Designing a minibinder against dTDP-4-dehydrorhamnose 3,5-epimerase

This site on dTDP-4-dehydrorhamnose 3,5-epimerase poses a mixed chemical problem. Its strands and loops place aromatic rings and prolines beside charged side chains and exposed backbone, so a binder must cover nonpolar surface while giving the polar groups partners to replace water. All structures and outcomes described here come from computation rather than measurement.

Target sequence: MKIIRTAIEDLLIIEPPVFGDERGFFLESWNAQKFADAGLDLTFVQDNHSRSQKGVLRGMHFQNPGPQGKLVRVVAGAVYDVAVDLRRSSPTFGQWVGVELSAANKRMFWVPEGFGHGFLTLEDNTDFLYKCTAPYAPQNEHSLAWDDPEVGIEWPLGSSRPQLSAKDQQGQSLSQIEAFA

Starting design, a helical minibinder of 71 residues: QSADDFDIAAFRDRAERSPDPAEVLADPRFIEWLRVRGRGMAENPTDEQVERYVAKRRAFILRLVREARAQ

Every edit is made in the binder, and each mutant is compared with the working design, the best so far. Ala7 and all residues numbered 80 or above belong to the target; the others named belong to the binder.

1. With p.Arg57Val, in helix 4, the mutant ranks lower and is set aside. A long cation becomes a short, branched hydrocarbon, but neither design has a reliable placement on the target, so contacts cannot explain the result.

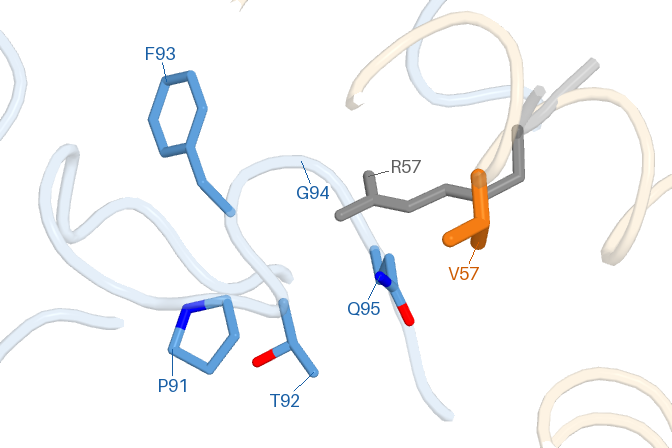
The edit p.Arg57Val near target Pro91 to Gln95, with the old side chain gray, the new one orange and target residues blue. Only one of the repeated predictions is pictured each time, with dashes for its possible hydrogen bonds; a bond that most other predictions lack is treated as absent in the text.

2. The loop edit p.Ala42Met gives a far better predicted binder, which becomes the working design. The complex now has a well-defined arrangement, with Met42 lying against target Trp96 and Glu154. The longer side chain probably reaches surface that alanine cannot.

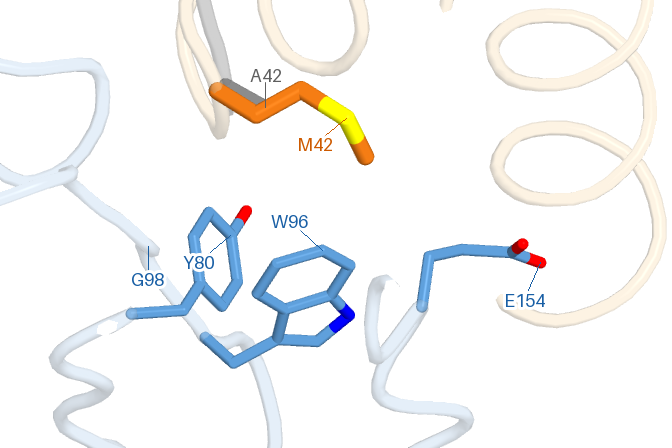
The edit p.Ala42Met with target Tyr80, Trp96, Gly98 and Glu154.

3. After p.Tyr53Arg, in helix 4, the modelled interface deteriorates sharply. Tyr53 rests against target Gln95 and hydrogen-bonds to it, whereas the mutant has no dependable pose. The tyrosine, which stays, may be helping to hold this design in place.

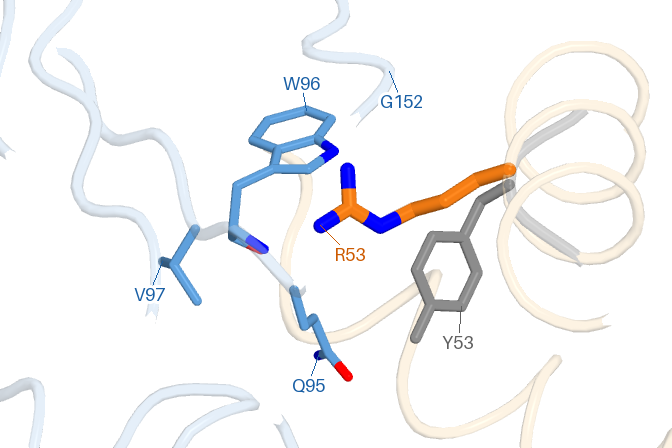
The p.Tyr53Arg mutant laid onto the earlier pose, near target Gln95, Trp96 and Gly152.

4. Together, p.Arg37Trp, p.Gln49Lys and p.Tyr53Gln make a poorer predicted binder and are dropped. In helix 3, position 37 trades its hydrogen bond to the target's Ala7 backbone for one to the Trp96 backbone, plus packing against Ala7 and Gln95. Lys49 loses a marginal contact with Glu154. Gln53 leaves Gln95 and hydrogen-bonds to Trp96, Glu154 and the Gly152 backbone. New contacts evidently need not mean improvement, though no single edit can be blamed.

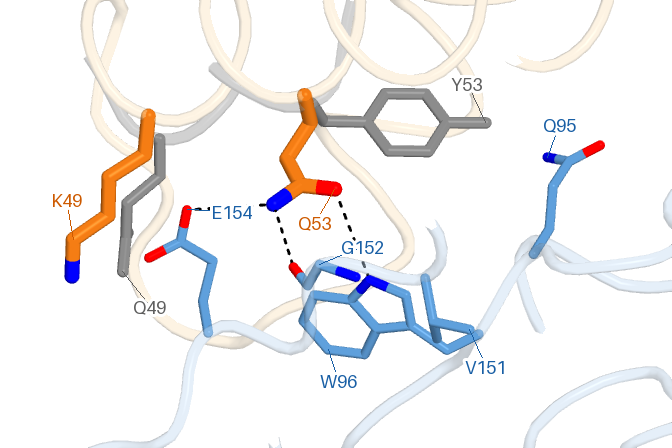
The edits p.Tyr53Gln and p.Gln49Lys near target Gln95, Trp96, Gly152 and Glu154.

5. The p.Glu43Asp mutant is expected to be a much weaker binder. Loop residue Glu43 forms a salt bridge with target Arg107, and with aspartate the binder's placement becomes uncertain. The charge is unchanged, which suggests that the reach of glutamate's extra methylene matters. Glu43 is retained.

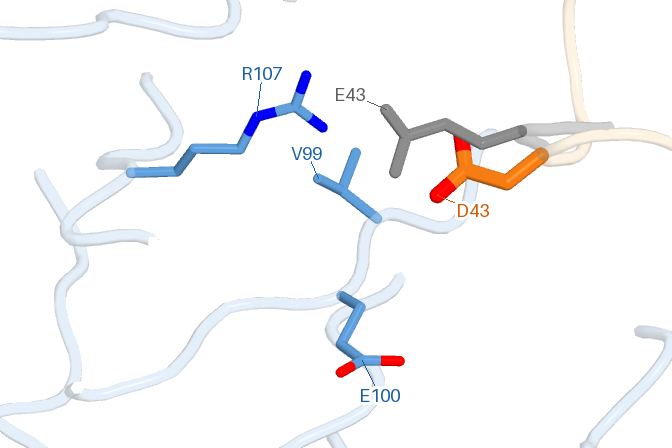
The edit p.Glu43Asp beside target Val99, Glu100 and Arg107.

6. Reversing a charge in helix 1 with p.Arg12Glu ranks far lower, so arginine stays. Arg12 only grazes target Pro91, too little to explain why the mutant lacks a convincing pose. Longer-range electrostatics could be involved.

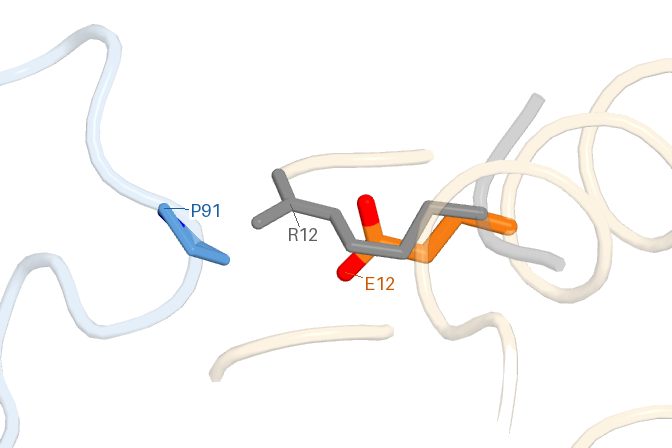
The edit p.Arg12Glu near target Pro91.

7. The modelled interface improves with p.Ile8Trp, also in helix 1, and the edit is carried forward. Ile8 touches target Pro91, while Trp8 covers both Ser90 and Pro91 and hydrogen-bonds to the Ser89 backbone. A broad indole plausibly suits the proline ring. The binder also shifts, bringing Trp33 onto Pro91 and Arg12 to Arg88 and Ser89, while Arg37 releases Ala7 and Met41 leaves Trp96 and Gly98.

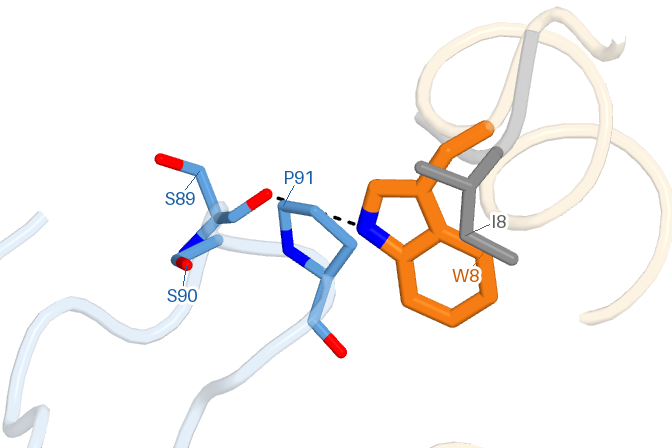
The edit p.Ile8Trp at target Ser89, Ser90 and Pro91, with the old binder laid onto the new pose.

8. The edit p.Arg37Lys leaves the ranking about level and is not adopted. Arg37 now lies against target Pro91, whereas lysine keeps the charge but finds no lasting partner. That packing therefore seems to contribute little.

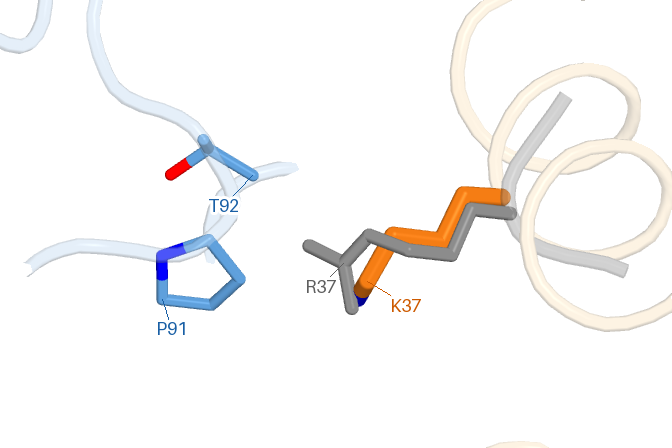
The edit p.Arg37Lys near target Pro91 and Thr92.

9. With p.Met42Thr, the mutant ranks higher and becomes the working design. Met42 has no persistent target contact by this stage, but Thr42 meets Trp96 and hydrogen-bonds to Tyr80. Nearby, Met41 regains Trp96 and its backbone hydrogen bond with Gly98, and Glu43 regains Arg107, although the contacts with Arg88 and Ser89 go. A compact polar residue may let this loop sit closer to the target's strands.

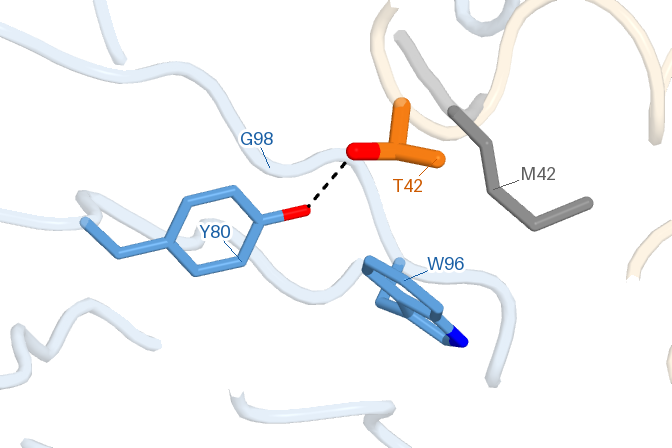
The edit p.Met42Thr at target Tyr80, Trp96 and Gly98, with the old binder laid onto the new pose.

10. Combining p.Arg37His, p.Gly40Glu and p.Arg52Asn yields a poorer predicted binder, and none is kept. Arg37 and the Gly40 backbone both hydrogen-bond to the target's Ala7 backbone, whereas His37 merely brushes Thr92 and Glu40 hardly reaches Ala7. Asn52 gives up a salt bridge with Glu154. The binder moves too, losing its bonds to Gly98 and Tyr80. Any of these losses could contribute.

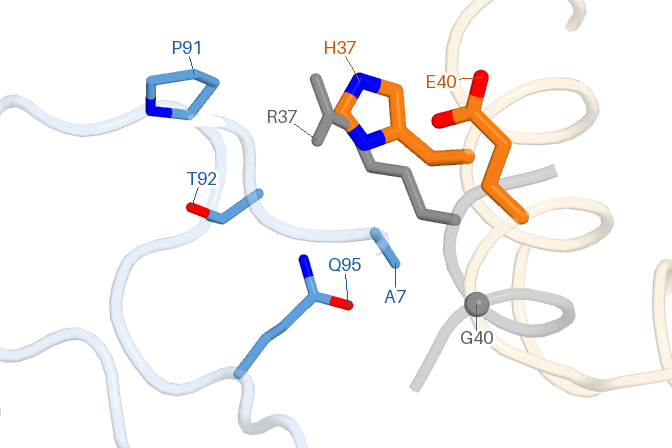
The edits p.Arg37His and p.Gly40Glu near target Ala7, Pro91, Thr92 and Gln95.

11. The p.Lys56Arg mutant, altered in helix 4, is expected to be a stronger binder and takes over as the working design. Lys56 only skims target Pro149 and Gly152. Arg56 hydrogen-bonds to the Pro149 backbone, lies along Glu150 and Gly152, and forms a salt bridge with Glu154. Its wide guanidinium group probably engages this acidic loop more fully than lysine's amine can.

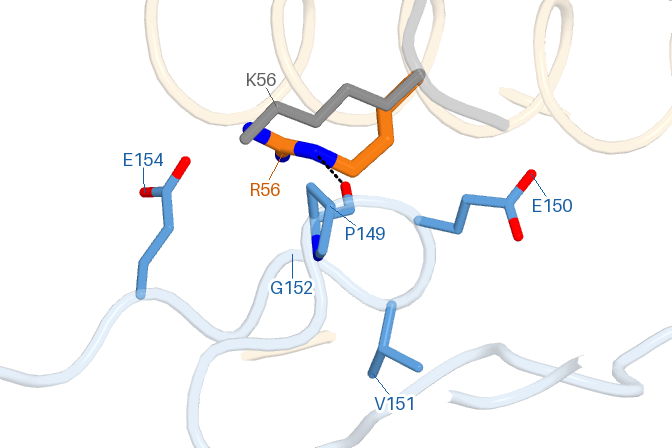
The edit p.Lys56Arg beside target Pro149, Glu150, Gly152 and Glu154.

12. In this background, p.Tyr53Arg ranks about the same, and tyrosine remains. Position 53 exchanges its contacts with target Gln95 for packing and a salt bridge at Glu154. Meanwhile Gln49 and Arg52 lose Glu154, Thr42 loses Tyr80, and Met41 gains Gln95. Gains and losses appear to cancel, and the contrast with mutant 3 shows how much an edit depends on its surroundings.

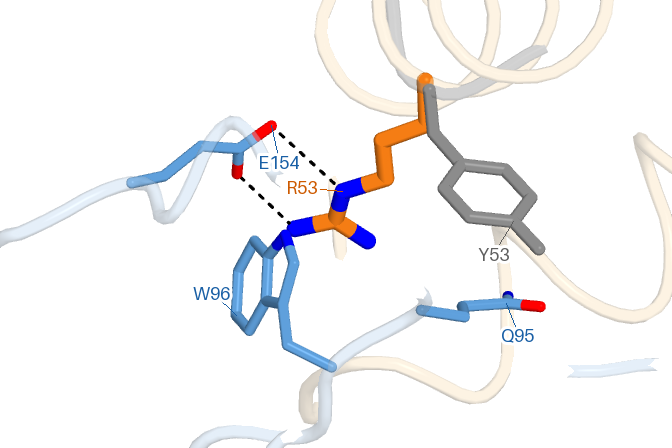
The edit p.Tyr53Arg with target Gln95, Trp96 and Glu154.

13. With p.Arg56Ser, the modelled interface deteriorates, so Arg56 is kept. Serine makes only glancing contact with target Pro149 and Glu150, without arginine's hydrogen bond or salt bridge. Taken with the lysine result, this suggests that both length and head group matter here.

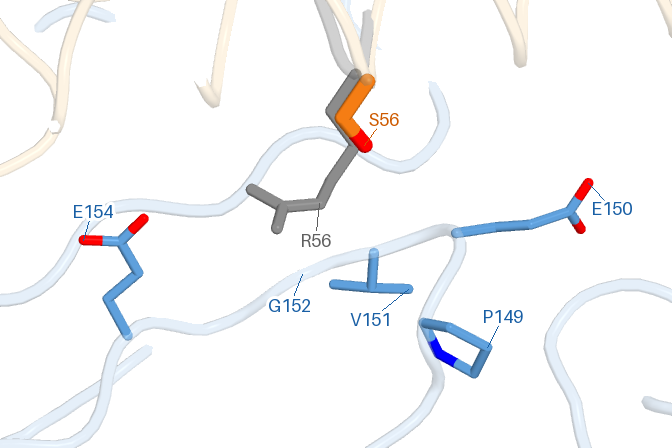
The edit p.Arg56Ser beside target Pro149, Glu150, Gly152 and Glu154.

14. The combination of p.Arg37Lys, p.Thr42Ser and p.Tyr53Arg is a better predicted binder, and all three edits are carried forward. Lys37 keeps arginine's contact with target Thr92 and adds a hydrogen bond to the Ala7 backbone. Ser42 stays against Trp96 but loses the bond to Tyr80. Arg53 leaves Gln95 to lie against Trp96 and pair with Glu154, which Gln49 and Arg56 release. The edits at 37 and 53 were each about neutral alone and serine is untested alone, so the gain belongs to the set.

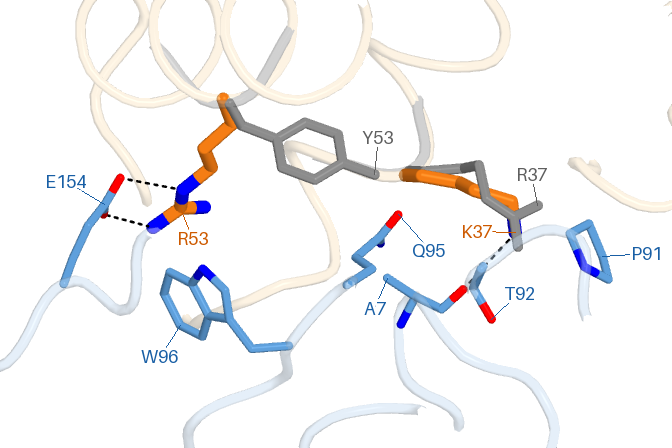
The edits p.Arg37Lys and p.Tyr53Arg with target Ala7, Thr92, Gln95, Trp96 and Glu154.

15. A mutant carrying p.Met41Ile, p.Arg57Met and p.Arg63Asn ranks far lower and is discarded. In the working design, Met41 covers target Gln95 and Trp96, Arg57 touches Gln95 and hydrogen-bonds to the Phe93 backbone, and Arg63 forms a salt bridge with Glu150. The mutant cannot be placed reliably. Branching at 41 or the loss of either arginine could be responsible.

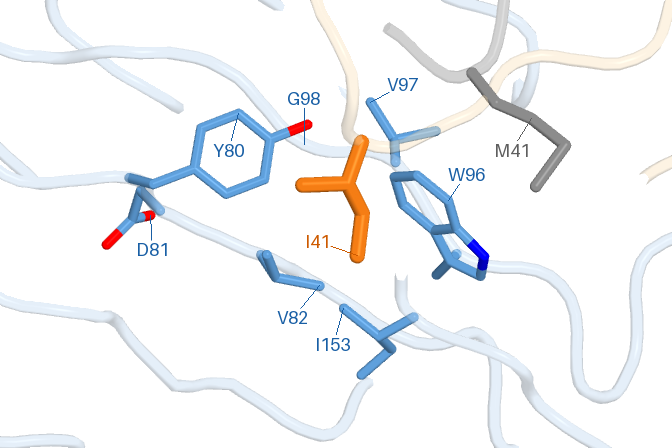
The edit p.Met41Ile near target Tyr80, Trp96 and Gly98, with the mutant laid onto the earlier pose.

16. On its own, p.Met41Tyr is expected to give a weaker binder, so methionine stays. Tyrosine preserves the packing against target Gln95 and Trp96 and the backbone bond with Gly98. However, Lys37 and Gly40 lose their hydrogen bonds to Ala7 and Arg53 leaves Trp96, although Gln49 regains Glu154. The rigid ring may disturb the fit of its neighbours.

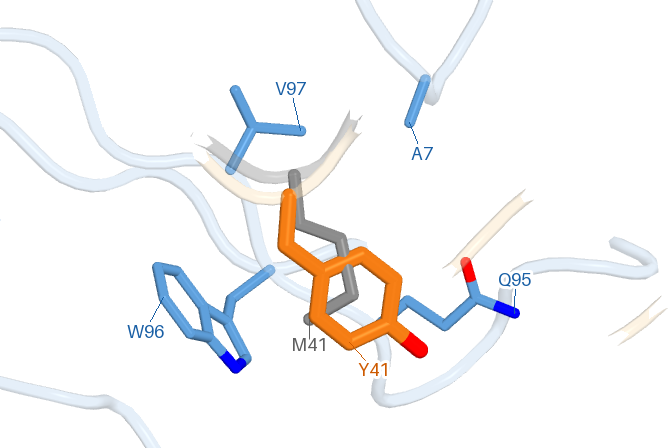
The edit p.Met41Tyr near target Ala7, Gln95, Trp96 and Val97.

The best design overall is mutant 14, a far better predicted binder than the start, with a confidently modelled interface. It differs from the start by p.Ile8Trp, p.Arg37Lys, p.Ala42Ser, p.Tyr53Arg and p.Lys56Arg.

Final sequence: QSADDFDWAAFRDRAERSPDPAEVLADPRFIEWLRVKGRGMSENPTDEQVERRVARRRAFILRLVREARAQ

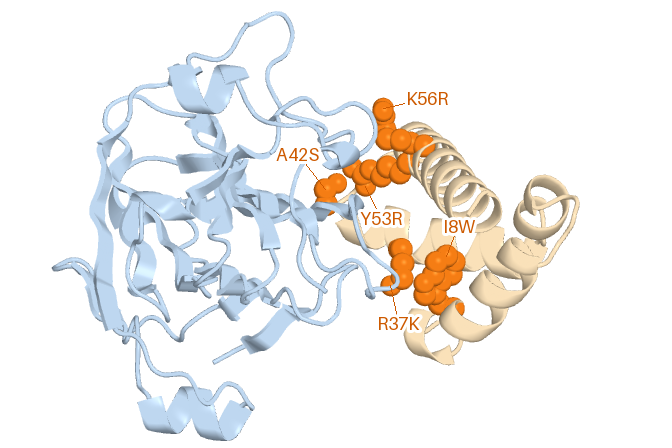
The whole final complex, with the target pale blue, the binder pale orange and side chains that differ from the start as orange spheres.

At the target's strands, the predictions favor a flexible Met41 over Gln95 and Trp96, its backbone bonded to Gly98, followed by a small hydroxyl-bearing residue at 42 and a glutamate at 43 to reach Arg107. At the neighbouring loops, they favor the aromatic faces of Trp8 and Trp33 against Pro91, with Lys37 and Gly40 bonded to the Ala7 backbone.

Along helix 4, the favored design is rich in arginine: Arg53 and Arg63 pair with target Glu154 and Glu150, while Arg56 and Arg57 bond to the backbone of Pro149 and Phe93. Arg53 is favored only alongside its companion edits. Phe60 adds packing against Phe93, Glu150 and Leu174, although it, like Trp33, is never varied.

The predictions argue against shortening the side chain at 43 or 56, placing glutamate at 12 or tyrosine at 41, and combining edits that strip away backbone hydrogen bonds and salt bridges.